Client: My target is a probable inactive acireductone dioxygenase: MQIWHMEPYPCGDRRLPHHVFPPKKLSPDQLLTLTGVVYYKVDLDDTVAMKKRLSRVRNERKVVSSDVLTINDSTPDFDEKLEDYYEPTTKSQDVVSMVLEGTCYYDVEPEEDEWIRIQLERGDLIVIPQGVSHRFTVTPQNFVQLQRFFPKKPDDVQG

My starting design is a 73-residue minibinder: GAAAKLARLSPAQKRQLRIMLIALLMAKFDADDDEDESEESKERYRRLYDDAKAFLKENAGFKDDAEIDRFLQ

This is the structural model for those sequences.
């Protein structure tokens, strides 16, 4: 996983790095402090370690379902889907995603128009807290297989 | 053993098995924590389990259900 501050007014292809110049990189601890985003490294080549780490994530985040999203330039309506994924959004639940193959960017916006870009690679898992503005795209590799995990809604609606 | 059988899977088959194992892990109910578990959720877990078992029999040469169950556990 690599993390950097984005240039304030990026132009051109969204899949380019768009880091400030000179580059201003962050550690996972700085990312957590600035945004609340949590990072886990998952060893996808060690089934026992993988199961143990993912069981912890499932229990901590109350995950109740999951899917796999595959994006490449052969995907139907690829350009339209990338436009949709890049629209800044917030979610009512934590966003939990892990890269199985390929690469992608998640951008997070802790302050209005101030973006931090997170490059995820195989075995990188992040948790974006509910309510944090974010967007998604692929890298110039144009390929990611993303494992998504969906937390349960809290039972506090029975007021 | 099970390690030798799995080592003979192609890279694509290993990737597919990983997806199946993760899906199975996330669908696994825990009787202590899953008070909201529906018949639909139980059926989904059973289908995922059966699909993984079939995959292991067809592609990795597993024949013994007890060996498969220990691996999937």
């Amino acid at each position: 996983m690599q993390i950097w501050h984005m240039e304030p007014y990026p132009c051109g292809d969204r899949r380019l790095p768009h880091h400030v110049f000179p580059p201003k990189k962050l550690s996972p601890d700085q990312l957590l402090t600035l945004t609340g985003v949590v990072y886990y490294k998952v060893d996808l080549d060690d089934t026992v370690a993988m199961k143990k780490r993912l069981s912890r994530v499932r229990n901590e985040r109350k995950v109740v379902s999951s899917d796999v999203l595959t994006i490449n330039d052969s995907t139907p309506d690829f350009d339209e889907k990338l436009e949709d994924y890049y629209e800044p959004t917030t979610k009512s639940q934590d966003v939990v995603s892990m890269v199985l193959e390929g690469t992608c960017y998640y951008d997070v916006e802790p302050e209005e128009d101030e973006w931090i870009r997170i490059q995820l690679e195989r075995g990188d898992l992040i948790v974006i807290p509910q309510g944090v503005s974010h967007r998604f795209t692929v890298t110039p590799q144009n390929f990611v297989q993303l494992q998504r995990f969906f937390p349960k809604k809290p039972d506090d609606v029975q007021g | 053993g099970a390690a030798a059988k799995l080592a003979r899977l192609s890279p694509a088959q290993k990737r597919q098995l990983r997806i199946m194992l993760i899906a199975l892990l996330m669908a696994k109910f825990d009787a202590d924590d899953d008070e909201d578990e529906s018949e639909e959720s139980k059926e989904r877990y059973r289908r995922l389990y059966d699909d993984a078992k079939a995959f292991l029999k067809e592609n990795a040469g597993f024949k013994d259900d007890a060996e498969i169950d220990r691996f999937l556990q």

Where do they meet?

Consultant: At a hydrophobic patch formed by target Leu44, Met50, Leu54, Leu100 and Phe149, edged with polar residues. The binder's second helix lays Ile19, Ile22, Leu25 and Met26 across it, while its Arg18 forms salt bridges with target Asp45 and Glu101. All structures and effects here are computed, with no binding measured.

Client: If Leu25Phe+Met26Val+Phe29Glu goes into the binder, is the complex more or less stable?

Consultant: More stable, by prediction, so this becomes the running best, the base for the next step. The pose shifts. Phe25 keeps target Lys51 but leaves Leu54, and Val26 trades target Leu54, Arg58 and Ser66 for Gln147, retaining Phe149. Phe29 has no steady partner, whereas Glu29 hydrogen-bonds to target Ser55 and Arg58. A polar residue plausibly suits that rim, though the three mutations share the credit.

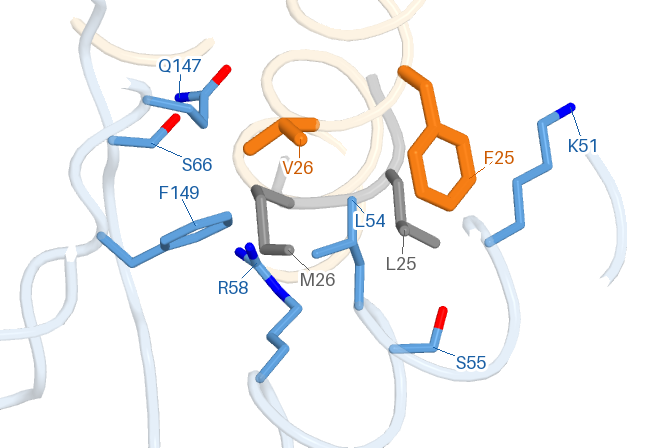
Met26Val and Leu25Phe near target Lys51, Leu54 and Phe149, with old side chains gray, new ones orange and target residues blue. Only one of the repeated predictions is pictured each time, with dashes for its possible hydrogen bonds; only those that persist from model to model count as bonds in the text.

Client: What happens to binding with Arg18His+Val26Thr+Glu29Gln?

Consultant: It is predicted to deteriorate. Position 18 switches its hydrogen bond from target Thr47 to Asp45, Thr26 loses target Gln147, and Gln29 preserves the glutamate's contacts. A hydroxyl beside target Phe149, or the missing charge near Arg58, may be the cost.

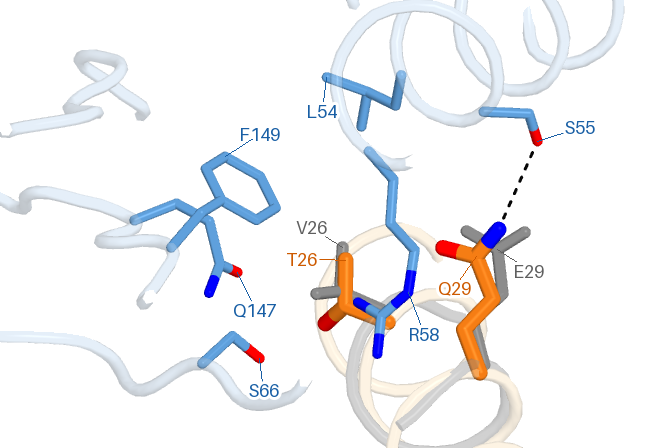
Val26Thr and Glu29Gln near target Ser55, Arg58 and Phe149.

Client: How would you describe the impact of Arg18Ala+Ala23Ile+Val26Thr?

Consultant: Strongly negative in the prediction, with no reliable placement of the binder. Ala18 cannot make arginine's hydrogen bond to target Thr47, Ile23 adds bulk near target Val68, and Thr26 again brings polarity toward target Phe149. Their effects cannot be separated here.

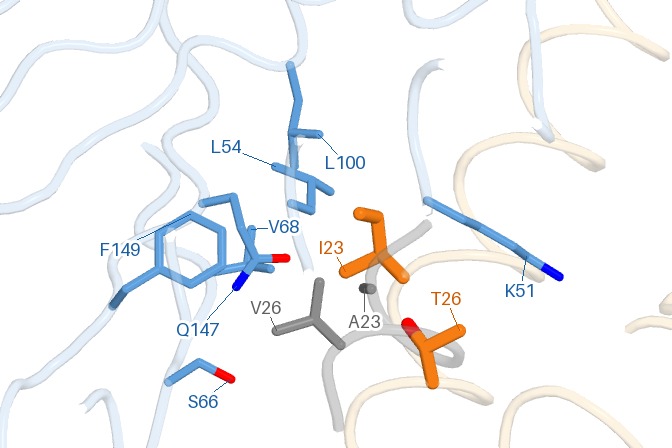
Ala23Ile and Val26Thr, laid onto the earlier pose, near target Val68, Gln147 and Phe149.

Client: Is the complex more or less stable with Arg18Tyr+Ser41Ala?

Consultant: Much less stable, as modelled, and its arrangement is uncertain. Ser41, in the binder's third helix, only grazes target Val64, so I suspect the rigid ring replacing the flexible arginine beside target Thr47.

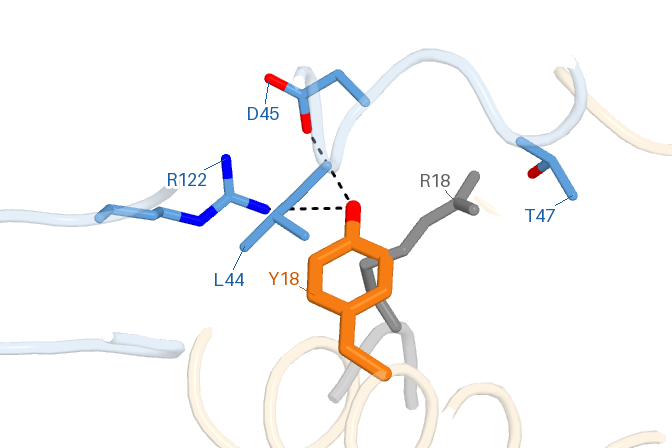
Arg18Tyr near target Leu44, Asp45 and Thr47.

Client: What happens when the binder carries Ile22Phe+Asp30Tyr+Arg44Ile?

Consultant: Predicted binding falls sharply, leaving no dependable pose. In the running best, Ile22 nestles among target Leu44, Met50 and Leu100, while Asp30 pairs with target Arg58 and hydrogen-bonds to Ser66. Binder Arg44 also bonds to that serine's backbone. The rings may crowd the interface just as those polar links are removed.

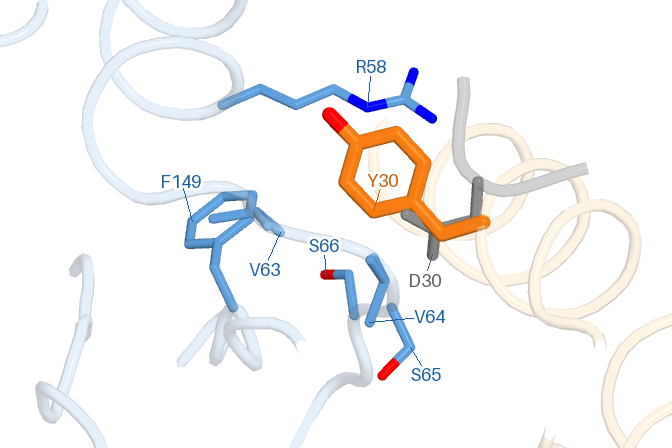
Asp30Tyr near target Arg58, Ser65 and Ser66.

Client: What is the impact of Ile22Val+Glu39Pro?

Consultant: Positive, the prediction suggests, and both mutations join the running best. Val22 reaches the same target Leu44, Met50 and Leu100 with one carbon fewer. Position 39, in the third helix, has no steady contact either way. Binder Phe25 gains target Met50, and binder Glu35 pairs with target Lys152. Valine may let the helix seat better, or proline may help indirectly.

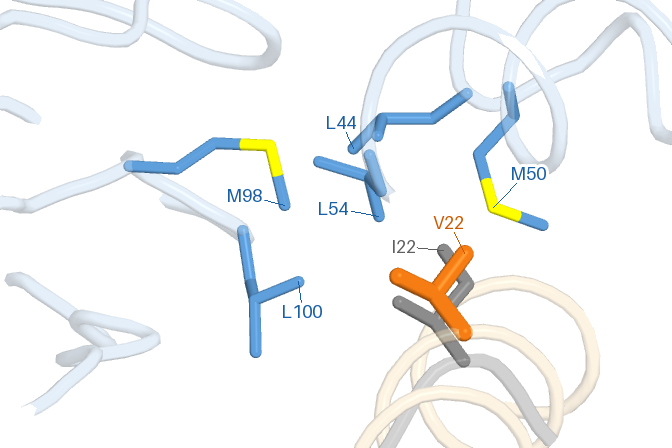
Ile22Val near target Leu44, Met50 and Leu100.

Client: Would Arg18Lys+Phe25Glu+Glu29Leu make the complex more or less stable?

Consultant: Far less stable, by computation, with no trustworthy pose. Glu25 puts a charge where phenylalanine covers target Met50 and Leu54, and Leu29 cannot make glutamate's hydrogen bond to target Ser55, so both look mismatched. Lys18 keeps the charge but may not reproduce arginine's bonds to target Leu44 and Thr47.

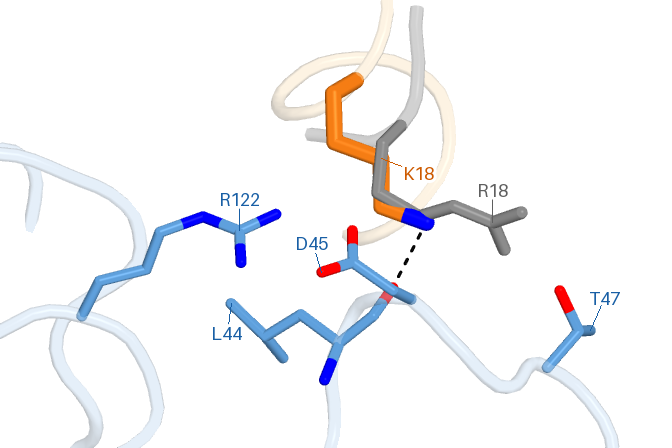
Arg18Lys near target Leu44, Asp45 and Thr47.

Client: How does binding respond to Glu29His+Asp33Glu?

Consultant: It is expected to deteriorate badly, and the binder's position becomes unclear. Binder Glu29 lies against target Arg58, and binder Asp33 forms a salt bridge with it. Removing one acid and lengthening the other may upset that arrangement.

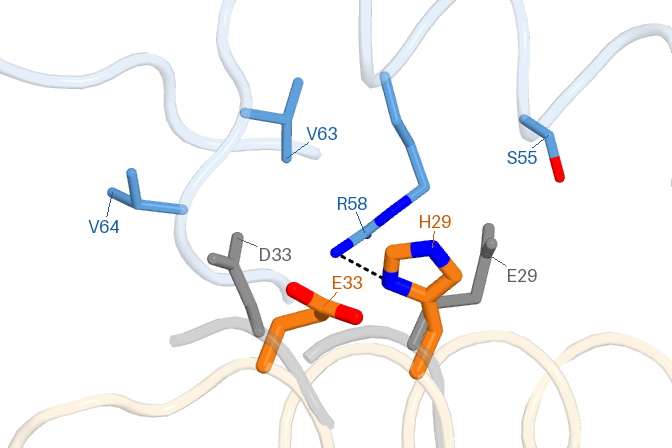
Glu29His and Asp33Glu near target Ser55 and Arg58.

Client: How would you rate Arg15Met+Asp30Pro?

Consultant: Strongly negative, as modelled, with a shifted pose. Met15 still touches target Glu101 but loses the salt bridge. Pro30 gives up aspartate's hold on target Arg58, Ser65 and Ser66, and proline may also distort the helix.

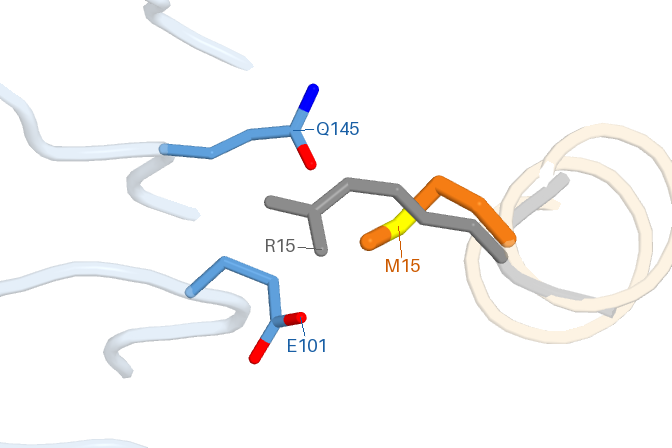
Arg15Met near target Glu101 and Gln145, with the old binder laid onto the new pose.

Client: Does stability rise or fall with Arg15Gln+Glu29Asp+Glu35Leu?

Consultant: Predicted stability falls a long way, and the binder moves. Gln15 bonds to target Gln145 instead of pairing with Glu101. The shorter Asp29 loses target Ser55 and scarcely reaches Arg58. In the binder's loop, Leu35 exchanges a salt bridge with target Lys152 for packing against Arg58 and Lys62. The new contacts apparently do not repay the losses.

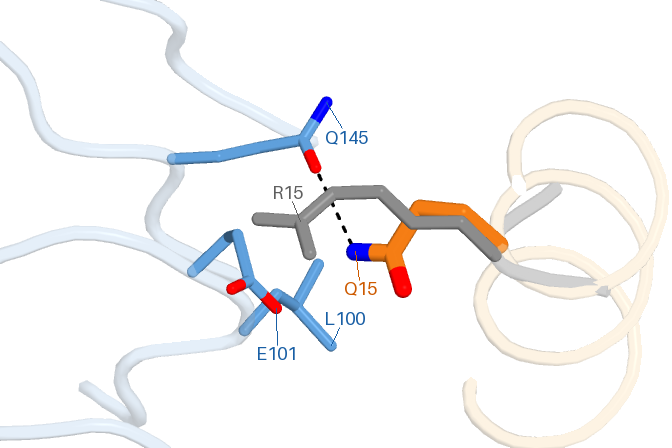
Arg15Gln near target Glu101 and Gln145, with the old binder laid onto the new pose.

Client: What does Arg18Ile+Ile19Gly+Val22Leu do to binding?

Consultant: Computed binding worsens greatly, and no clear pose emerges. Ile18 lacks arginine's hydrogen-bonding groups, Gly19 removes the side chain resting on target Leu100 and Glu101, and Leu22 needs more room near target Met50. Glycine may loosen the helix too.

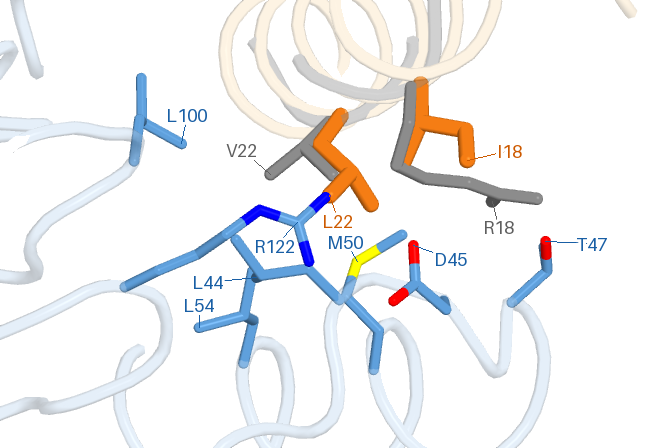
Val22Leu and Arg18Ile, laid onto the earlier pose, near target Leu44, Thr47 and Met50.

Client: What impact does Arg18Trp+Glu29Lys+Glu35His have?

Consultant: A heavily negative one is predicted, without a credible pose. Lys29 would bring positive charge toward target Arg58, His35 removes the acid paired with target Lys152, and Trp18 puts a bulky ring beside target Thr47. Any could contribute.

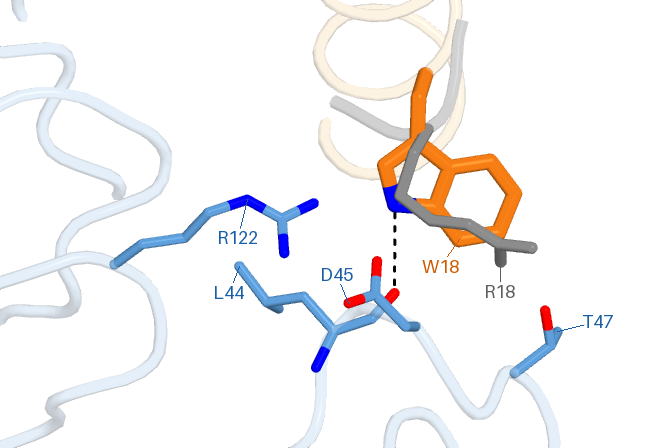
Arg18Trp near target Leu44, Asp45 and Thr47.

Client: With Arg18Trp+Ala23Ser, is the complex more or less stable?

Consultant: Much less stable in the prediction, and the placement is again unreliable. Tryptophan may fit poorly where arginine bonds to target Leu44 and Thr47. However, Ser23 also adds a hydroxyl where alanine brushes hydrophobic target Val68, so neither mutation is isolated.

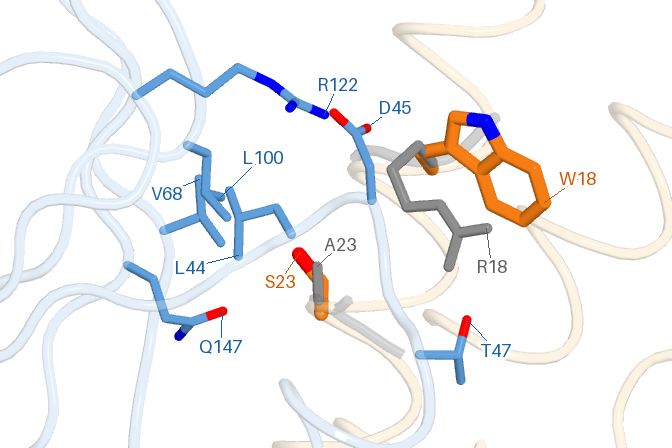
Arg18Trp and Ala23Ser near target Asp45, Thr47 and Val68.

Client: What happens to binding with Arg18Ala+Leu21Lys+Ala23Ile?

Consultant: It is predicted to improve, and all three enter the running best. Ala18 gives up arginine's hydrogen bonds, but Lys21 now bonds to target Thr47, where Leu21 has no steady contact. Ile23 reaches target Val68 and Leu100, although binder Glu35 loses its salt bridge. Arg18Ala and Ala23Ile also appear in the unfavorable step containing Val26Thr, so context matters. Lys21 may take over arginine's role, but the two designs also differ at positions 22, 26 and 39.

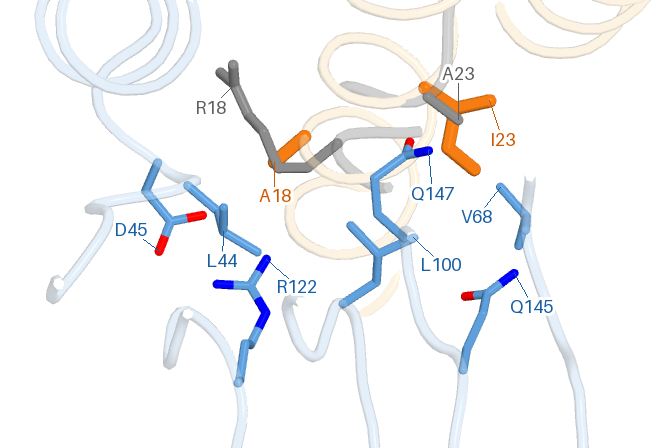
Arg18Ala and Ala23Ile near target Asp45, Val68 and Leu100.

Client: How would you describe the effect of Lys21His+Val22Met+Asp33Trp?

Consultant: Very negative, by prediction, with no settled pose. His21 may fall short of target Thr47, Met22 may overfill valine's place by target Leu44 and Met50, and Trp33 cannot keep the salt bridge to target Arg58.

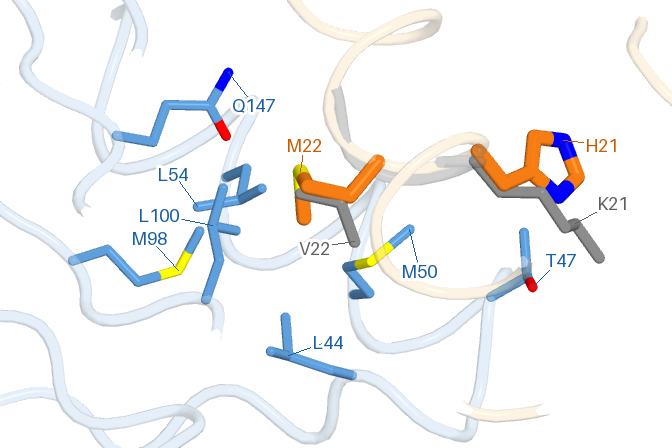
Val22Met and Lys21His near target Thr47, Met50 and Leu100.

Client: Would Gly1Ser+Ser38Thr leave the complex more or less stable?

Consultant: About equally stable, as computed, so the running best stays. Both positions lie in binder loops, without lasting target contacts before or after, which probably explains the indifference.

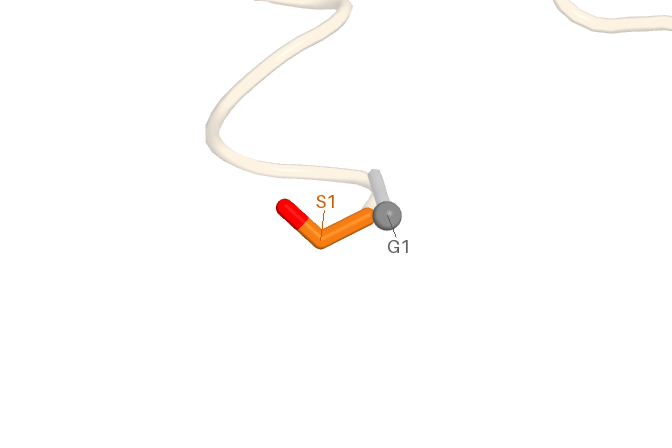
Gly1Ser, with no target residue close enough to be drawn.

Client: What becomes of binding with Arg15Trp+Phe25Lys?

Consultant: It is expected to drop steeply, and the pose is unresolved. Trp15 cannot form the salt bridge to target Glu101. Lys25 replaces the ring lying on target Met50 and Lys51 with a charge that the latter could repel.

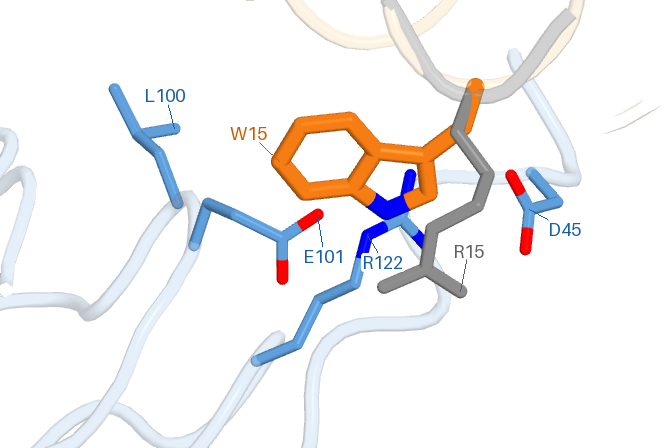
Arg15Trp, laid onto the earlier pose, near target Glu101 and Arg122.

Client: And the impact of Val22Ile+Phe25Arg+Glu29Tyr?

Consultant: Strongly negative, as modelled, with no convincing placement. Isoleucine at 22 is compatible with the earlier poses, so suspicion falls more on Arg25, a positive charge beside target Met50 and Lys51, and Tyr29, which replaces the acid at target Ser55 and Arg58.

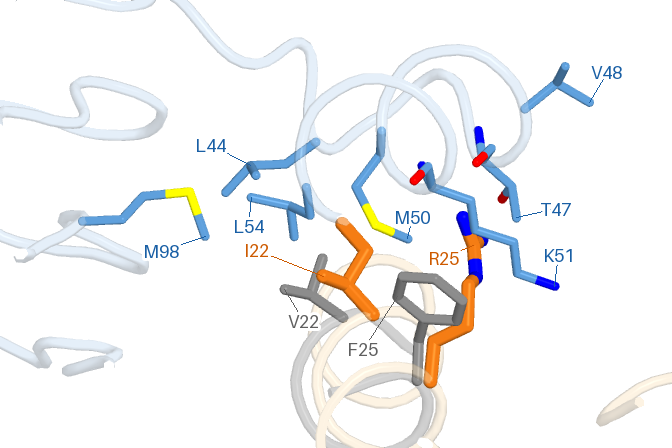
Val22Ile and Phe25Arg, laid onto the earlier pose, near target Leu44, Met50 and Lys51.

Client: Which design comes out best overall?

Consultant: The one carrying Arg18Ala+Leu21Lys+Ile22Val+Ala23Ile+Leu25Phe+Met26Val+Phe29Glu+Glu39Pro. It is predicted to bind far better than the start, through a confidently modelled interface.

Its sequence is: GAAAKLARLSPAQKRQLAIMKVILFVAKEDADDDEDESPESKERYRRLYDDAKAFLKENAGFKDDAEIDRFLQ

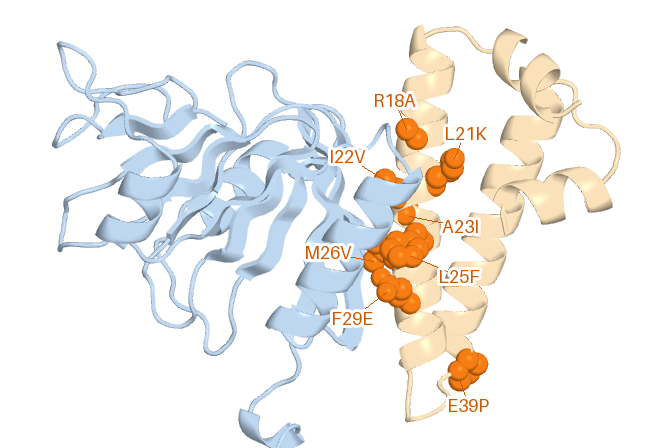
The final complex, with the target pale blue, the binder pale orange and side chains that differ from the start as orange spheres.

Client: So what does this target want from a binder?

Consultant: The predictions favor a helix with a hydrophobic center and charged flanks. In the center, binder Ile19 and Ile23 cover target Leu100, a compact Val22 meets target Leu44 and Met50, Phe25 lies on target Met50 and Lys51, and Val26 meets target Gln147 and Phe149. On one flank, they favor long basic side chains, Arg15 for target Glu101 and Lys21 for target Thr47, alongside which position 18 can be small. On the other, they favor the acids Glu29, Asp30 and Asp33 around target Arg58, with hydrogen bonds to target Ser55 and Ser66.

They disfavor designs with rings at binder position 18, more bulk at 22, charge at 25 or threonine at 26, and those that disturb Arg15 or the acidic cluster. Because every step combines mutations, each single-position preference remains an inference.